# Reading a mixed surface: a nanobody on a DsrE/DsrF-like protein

The surface covered here is a patchwork. Helices offer nonpolar side chains beside acids and a lysine, strands add small hydrophobic residues, and the surrounding loops are rich in lysine and polar groups. It belongs to a DsrE/DsrF-like protein from the Bacteroidota/Chlorobiota group, and the binder is a nanobody. All structures and outcomes below are computed: each effect is a prediction model's judgement of the interface, and no experiment has confirmed any of them.

Target sequence: MKRATTYLLGVLLISFFVTSLQAQEKDKLQDKEGLFLHITTSYDNPHRLLMPLKMATMMANDKAVLIYMDIEAVKILVKGSKDITHPDFESAHTYIKKLLEMGVEIYACPTCLKVAGFKTEDLMDGIKPANKERFFNFTKGRILSLSY

Starting nanobody sequence: QVQLQESGGGLVQAGGSLRLSCAASGRTKYVNTMGWFRKAPGKEREFVAAIRLYNGRIYYADSVKGRFAFSRDNAKNTVYLQMNSLKPEDTAVYYCVAVRGRFNLDRTDSEDYYWGQGTQVTVSS

A model of the two together, with the target as the first chain:
């Protein structure tokens, strides 16, 4: 009886350890902690735009990142927009391209596009008009929200 | 509009191997994840394997890890699934998927997901 009990405990511990490792891999795929970045500026304040874009590229490796851009920020998201550069950063278009390649969702406010004289059809490929449902379900994990 | 064309399915004896292919065409810019799901009769569609294209990281379902190997040909926009040591329980229709946006198993019916028509894999005992 004692030897059989020891084997059962050993098998249960090994099974639990393997299950925990596989659950961790699955969580990295879909149940990451989230970062919701709200950006309101572009040409009017390049540093306030470029810093959160840079931070998003650093975080997107192991966090779920969603970027919402409204007010002045929508202006950098349209086809043919003039790029924004700064000596200590990559350009805004470079960050946006990298973020889209990493699977970061970038949303533009449709009302703010209209105010700026644009239609949602004018958005760069990969940028989407805002979808309220996605703000609440882009991750199952805890969400940090930062506004710039 | 991303179009996916699967090939390589078929009938194989248990312990055998098959190699699935999935070629992506159309608006493939910012496809950031490609993968495979399968559906067996009487079961829900289940995740098999996926690759994050920007960093090459590959994820496998527990049931196929160590038996299936995922690979990619960037020049052809094609991914492959090498399926070894096949079991009768691997019998299913295998679907290729391409994703623009966040990969999320709870949202596989969203507009961000593009699905192939499926290829049948049948493993005889």

Residues are numbered sequentially along each chain. In the starting model, CDR1 of the binder lies near target Leu100, Glu101 and Asp125, and CDR2 reaches Asn61 and Met102. The long CDR3 spans the middle, from Ala64 and Glu105 to Gln30 and Lys140. Every variant is compared with the parent, the best-ranked design so far.

## Y30G

Binder Tyr30, in CDR1, lays its aromatic ring against target Leu100, Glu101 and Asp125. The edit to glycine removes the whole side chain.

The variant ranks far lower, and the parent stays. The model no longer places the binder with confidence, so no new contacts can be read. Losing the ring's broad contact area is the likely reason.

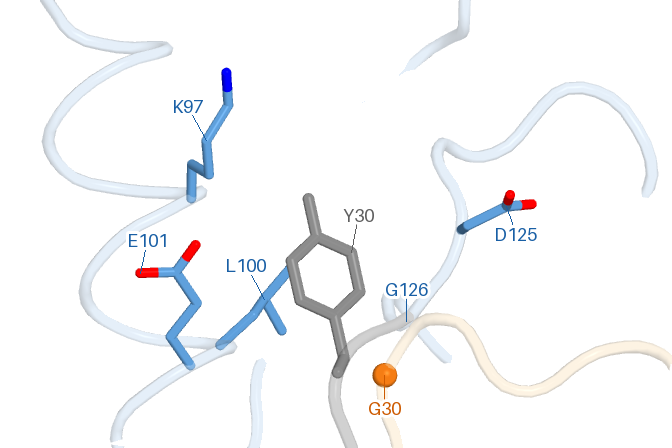
Y30G beside target Leu100, Glu101 and Asp125, with the old side chain in gray, any new one in orange and the target's residues in blue. Here and below, any dashes link polar atoms that lie close in one sampled model; only those that persist from model to model count as bonds in the text.

## Y30V/D112N

Two edits come together. Tyr30 becomes valine, which is nonpolar but much smaller. In CDR3, Asp112, which forms a salt bridge with target Lys128 while sitting near the like-charged Glu105, becomes the neutral asparagine.

The predicted effect is negative, and the parent is kept. Again the binder has no dependable placement. Valine offers less surface than tyrosine, and asparagine cannot form the salt bridge; either loss could contribute, and the pair does not separate them.

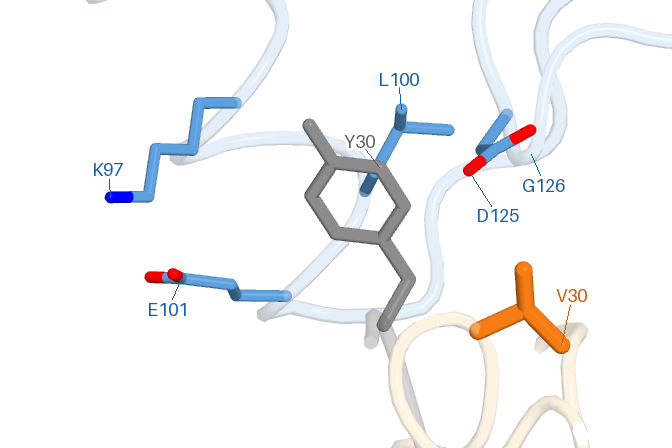
Y30V at the CDR1 contact with target Leu100, Glu101 and Asp125.

## Y54V/D106Y

In CDR2, Tyr54 hydrogen-bonds to target Asn61 and rests on Met102. In CDR3, Asp106 forms a salt bridge with target Lys140. The edits give valine at 54 and tyrosine at 106.

This variant ranks lower than the parent, which remains in place. Val54 still touches Met102 but has no hydrogen bond to Asn61, while Tyr106 now leans on Gln30 instead of pairing with Lys140. A new salt bridge between binder Lys65 and target Glu25 does not make up the difference. The likely cost is the loss of two polar interactions, though their shares are unknown.

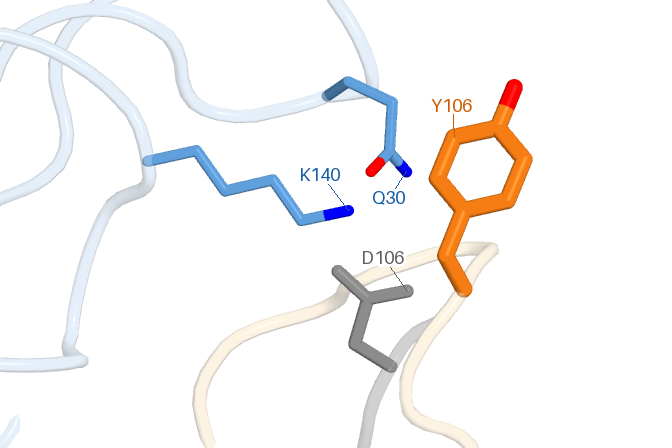
D106Y near target Gln30 and Lys140.

## Y30K

Position 30 is edited again, now to lysine: a long, flexible, positively charged chain in place of the ring that covers Leu100, Glu101 and Asp125.

The edit is predicted to be strongly deleterious, so the parent does not change. Acids nearby might seem to welcome a lysine, yet the model finds no reliable pose. Charge probably cannot replace the ring's contact with this partly nonpolar patch.

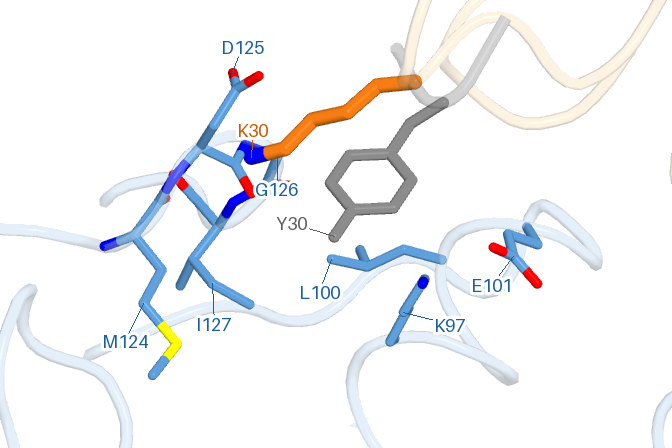
Y30K laid onto the parent's pose, near target Leu100, Glu101 and Asp125.

## D112K

Here Asp112 is edited alone, to lysine. The parent's aspartate pairs with target Lys128, with Glu105 close by.

The modelled interface deteriorates sharply, and the edit is dropped. No trustworthy set of contacts remains. The edit turns an attraction to Lys128 into a likely repulsion, and any gain from approaching Glu105 is evidently not enough.

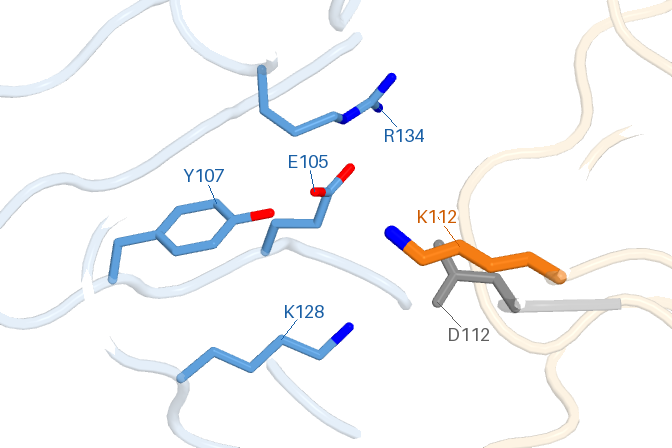
D112K among target Glu105, Lys128 and Arg134.

## R102I

Arg102 sits in the middle of CDR3. It lies against target Ala64 and Glu105, and its side chain hydrogen-bonds to the backbone of Phe138. Isoleucine is shorter, branched and uncharged.

The variant ranks higher and becomes the new parent. Ile102 touches Ala64, Glu105 and Phe138, its backbone pairs with that of Gly103, and its backbone also hydrogen-bonds to Glu105. Elsewhere, binder Arg107 gains a hydrogen bond to Asn137, and Lys65 a salt bridge with Glu25. A nonpolar side chain probably suits Ala64 and Phe138 better than a charged one.

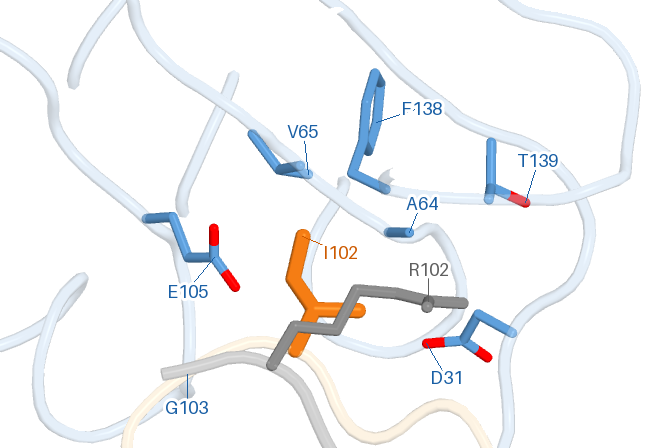
R102I against target Ala64, Gly103, Glu105 and Phe138.

## I102F/S110D

The new Ile102 is edited to the larger, aromatic phenylalanine. Alongside it, Ser110 in CDR3, which has no steady contact with the target, becomes aspartate.

The pair ranks lower, and Ile102 stays in the parent. Phe102 covers the same three residues and keeps the backbone hydrogen bond to Glu105, but the backbone pairing with Gly103 is gone. Asp110 does gain a salt bridge with target Arg134, while contacts from binder Tyr59 and Tyr60 to Glu25 disappear. Phenylalanine's extra bulk may be harder to accommodate, but the edits are not tested apart.

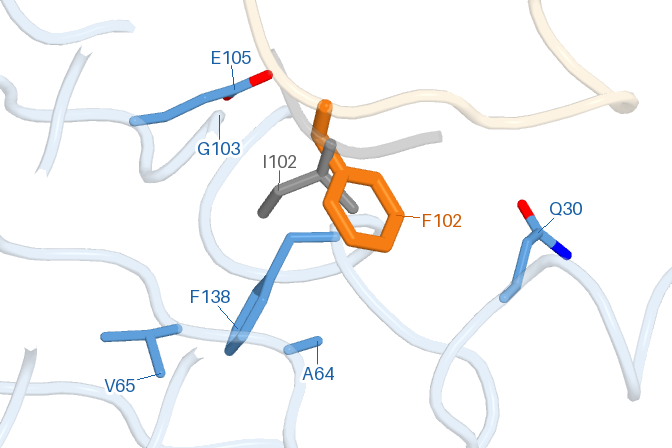
I102F near target Ala64, Gly103, Glu105 and Phe138.

## Y54A

Tyr54 returns for a single edit. Its hydrogen bond to Asn61 and its contact with Met102 are both at stake, since alanine keeps only a methyl group.

The predicted effect is negative, and the parent stands. Ala54 makes only slight contact with Glu101 and Met102, and the Glu25 contacts of Tyr59 and Tyr60 are lost as well. The small side chain probably leaves this part of the target poorly covered.

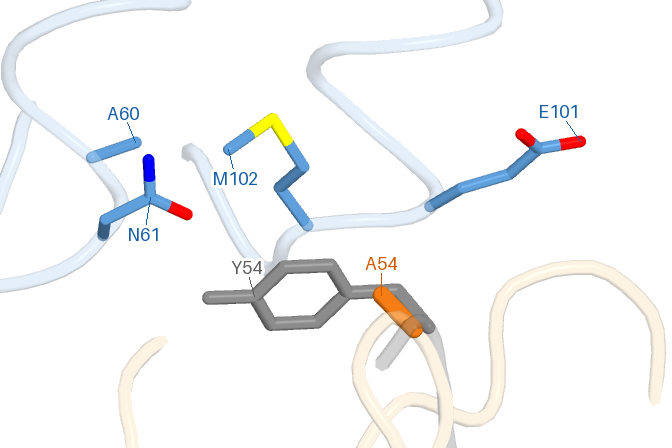
Y54A beside target Asn61, Glu101 and Met102.

## Y54D

The same tyrosine is now edited to aspartate, which can still form hydrogen bonds but is small and negatively charged.

This variant ranks far lower and is not carried forward. The model gives no settled arrangement to inspect. A likely reason is that a charged group is a poor partner for Met102 and is unwelcome near the acidic Glu101.

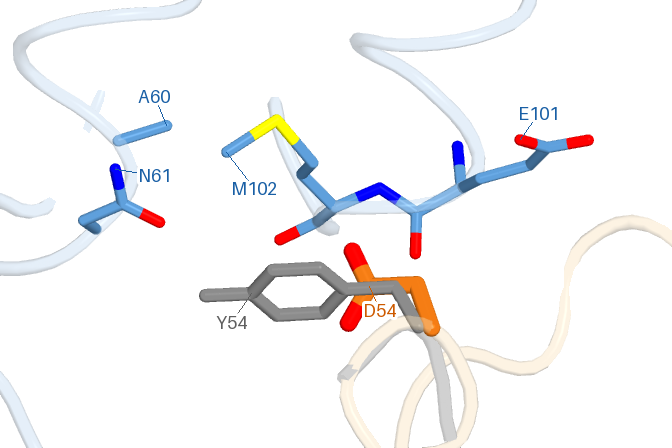
Y54D laid onto the parent's pose, near target Asn61, Glu101 and Met102.

## G101L/D112L

Gly101, beside Ile102 in CDR3, comes close to target Gly103 and Glu105 with little contact. Asp112 in this parent forms salt bridges with both Lys128 and Arg134. Both residues become leucine.

The edits together are predicted to be severely deleterious, and the parent is unchanged. No dependable pose emerges. Leucine at 112 cannot pair with the two basic residues, and leucine at 101 adds bulk where there was none; this variant alone cannot apportion the damage.

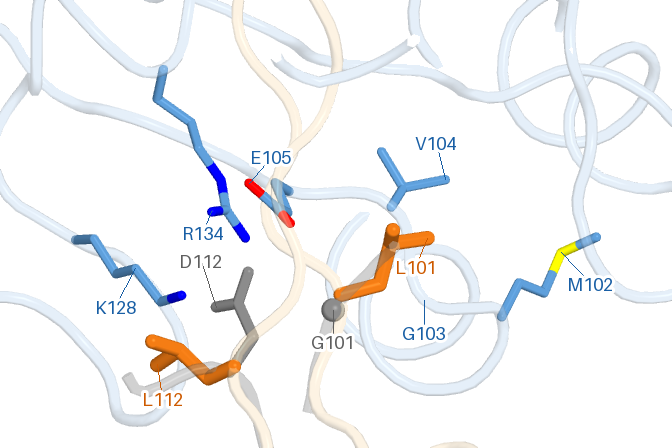
G101L/D112L laid onto the parent's pose, near target Gly103, Glu105, Lys128 and Arg134.

## G101L

Now Gly101 is edited alone, with Asp112 and its salt bridges left intact. The question is whether a leucine fits where glycine barely meets Gly103 and Glu105.

The modelled interface again deteriorates greatly, and glycine is retained. With Asp112 unchanged, the leucine is enough by itself to cost the model its confident placement. Crowding at a close approach is the probable cause.

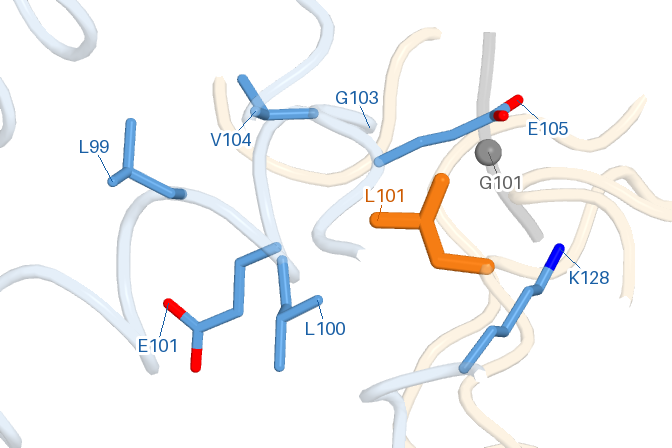
G101L laid onto the parent's pose, near target Gly103, Glu105 and Lys128.

## Y59F/D106N

In CDR2, Tyr59 rests on target Glu25, Lys28 and Leu29; the edit to phenylalanine removes only its hydroxyl. In CDR3, Asp106 lies against Lys140 and its backbone hydrogen-bonds to Gln30; asparagine removes its charge.

The pair is predicted to be neutral, ranking level with the parent, which is kept. Phe59 holds on to Leu29 alone. Asn106 touches Gln30 and Lys140 and hydrogen-bonds through its side chain to the backbone of Gln30, and also to Asp31. New polar contacts may offset those lost around Glu25 and Leu29.

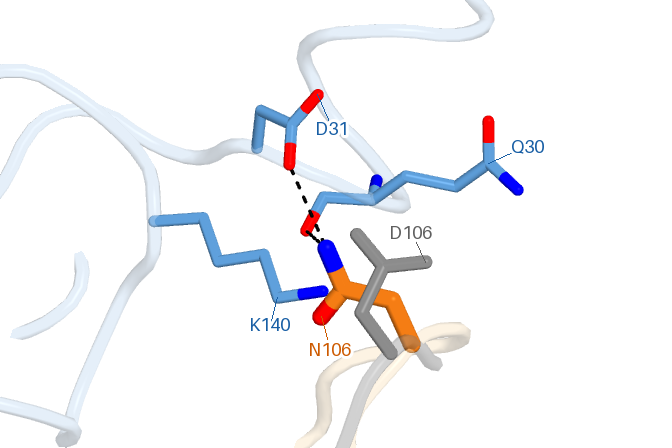
D106N near target Gln30, Asp31 and Lys140.

## R27K/N104K

Arg27 in CDR1 forms a salt bridge with target Asp125. Asn104 in CDR3 lies lightly against Gln30, Asn137, Phe138 and Thr139. Both become lysine, which preserves the charge at 27 and adds one at 104.

The variant ranks far lower, and neither edit is kept. Its placement is too uncertain to yield contacts. Since position 27 stays positive, the added charge at 104, in a region that includes Lys140, is the more natural suspect, but the edits are never separated.

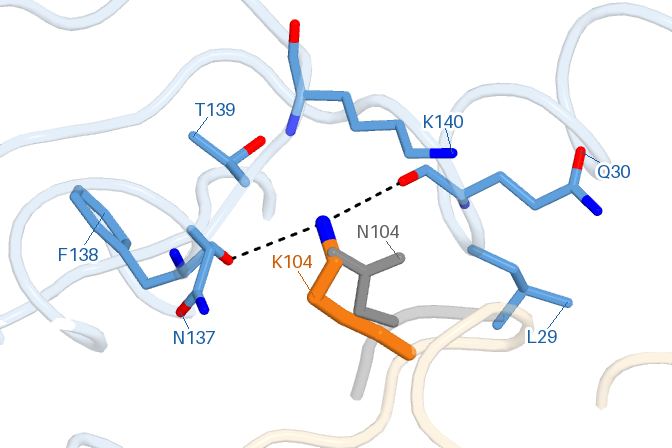
N104K near target Gln30, Asn137, Phe138 and Lys140.

## R57Y/Y59P

Two CDR2 residues change. Arg57 has no steady contact with the target, and Tyr59 covers Glu25, Lys28 and Leu29. They become tyrosine and proline.

The predicted effect is strongly positive, and this variant becomes the parent. Tyr57 only grazes Asp27, and Pro59 keeps just Leu29. The whole pose shifts: binder Arg52 now hydrogen-bonds through its side chain to the backbone of Met102, and the backbone of Phe103 to Lys32, while other hydrogen bonds to Glu25, Leu29 and Gln30 are lost. These contacts do not explain so large a gain, nor do they show which edit matters more.

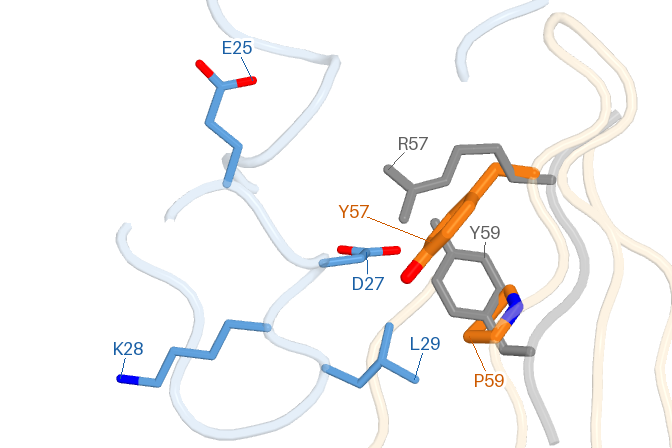
R57Y/Y59P near target Glu25, Asp27, Lys28 and Leu29.

## Y30W/D106A

Tyr30 now covers Leu100, Glu101, Asp125 and Gly126, and is edited to the larger aromatic tryptophan. Asp106, which touches Gln30 and Lys140 and hydrogen-bonds through its side chain to the backbones of Asp31 and Lys140, becomes alanine.

The pair ranks far lower, so the parent stands. Trp30 keeps all of the old contacts, adds Lys97 and hydrogen-bonds to Asp125. Ala106 has only faint contact, and the salt bridge between binder Arg100 and Asp125 is gone. The lost polar contacts are a plausible cause, but a poor fit of tryptophan cannot be excluded.

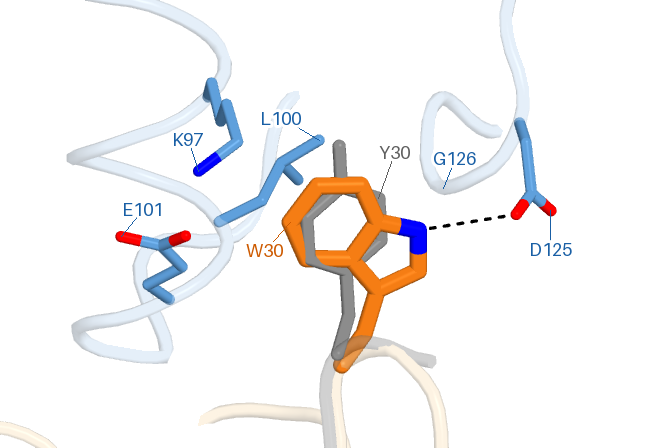
Y30W near target Lys97, Leu100, Glu101 and Asp125.

## The best-ranked design

The best design overall carries R102I/R57Y/Y59P and ranks far higher than the starting nanobody.

Best-ranked nanobody sequence: QVQLQESGGGLVQAGGSLRLSCAASGRTKYVNTMGWFRKAPGKEREFVAAIRLYNGYIPYADSVKGRFAFSRDNAKNTVYLQMNSLKPEDTAVYYCVAVRGIFNLDRTDSEDYYWGQGTQVTVSS

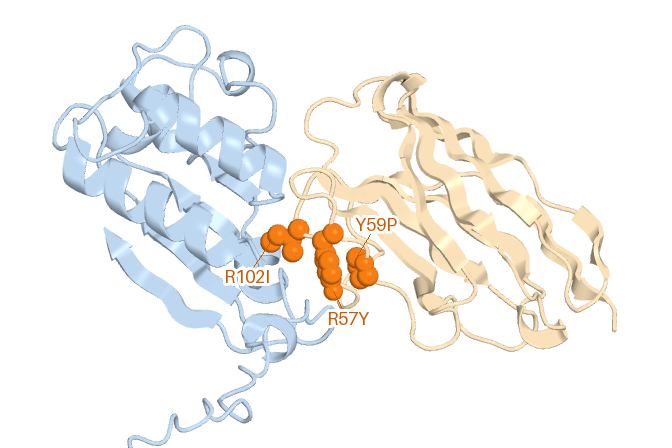
The whole complex, with the target in pale blue, the nanobody in pale orange and the side chains that differ from the start as orange spheres.

## What this target wants from a binder

The predictions favor a tyrosine at position 30, against Leu100, Glu101 and Asp125. Glycine and lysine fail there on their own; valine and tryptophan were tried only alongside other edits. At 54 they also favor tyrosine, which combines contact with Met102 and a hydrogen bond to Asn61. Alanine is too small, and aspartate fares worse still.

In the center of CDR3, the predictions favor isoleucine over arginine at 102, facing Ala64 and Phe138, and glycine at 101, where leucine is costly. An acid at 112 suits Lys128, and reversing its charge should be avoided. At 106, a polar residue able to hydrogen-bond near Asp31 and Lys140 looks sensible: asparagine is tolerated alongside Y59F, while tyrosine and alanine appear only in pairs that rank lower.

Tyrosine at 57 with proline at 59 is favored as a pair, for reasons the contacts leave open. Extra lysines near Lys128 or Lys140 look risky, though the evidence near Lys140 comes from a double edit. A new salt bridge or a larger ring is no guarantee of a better predicted interface if contacts elsewhere are lost.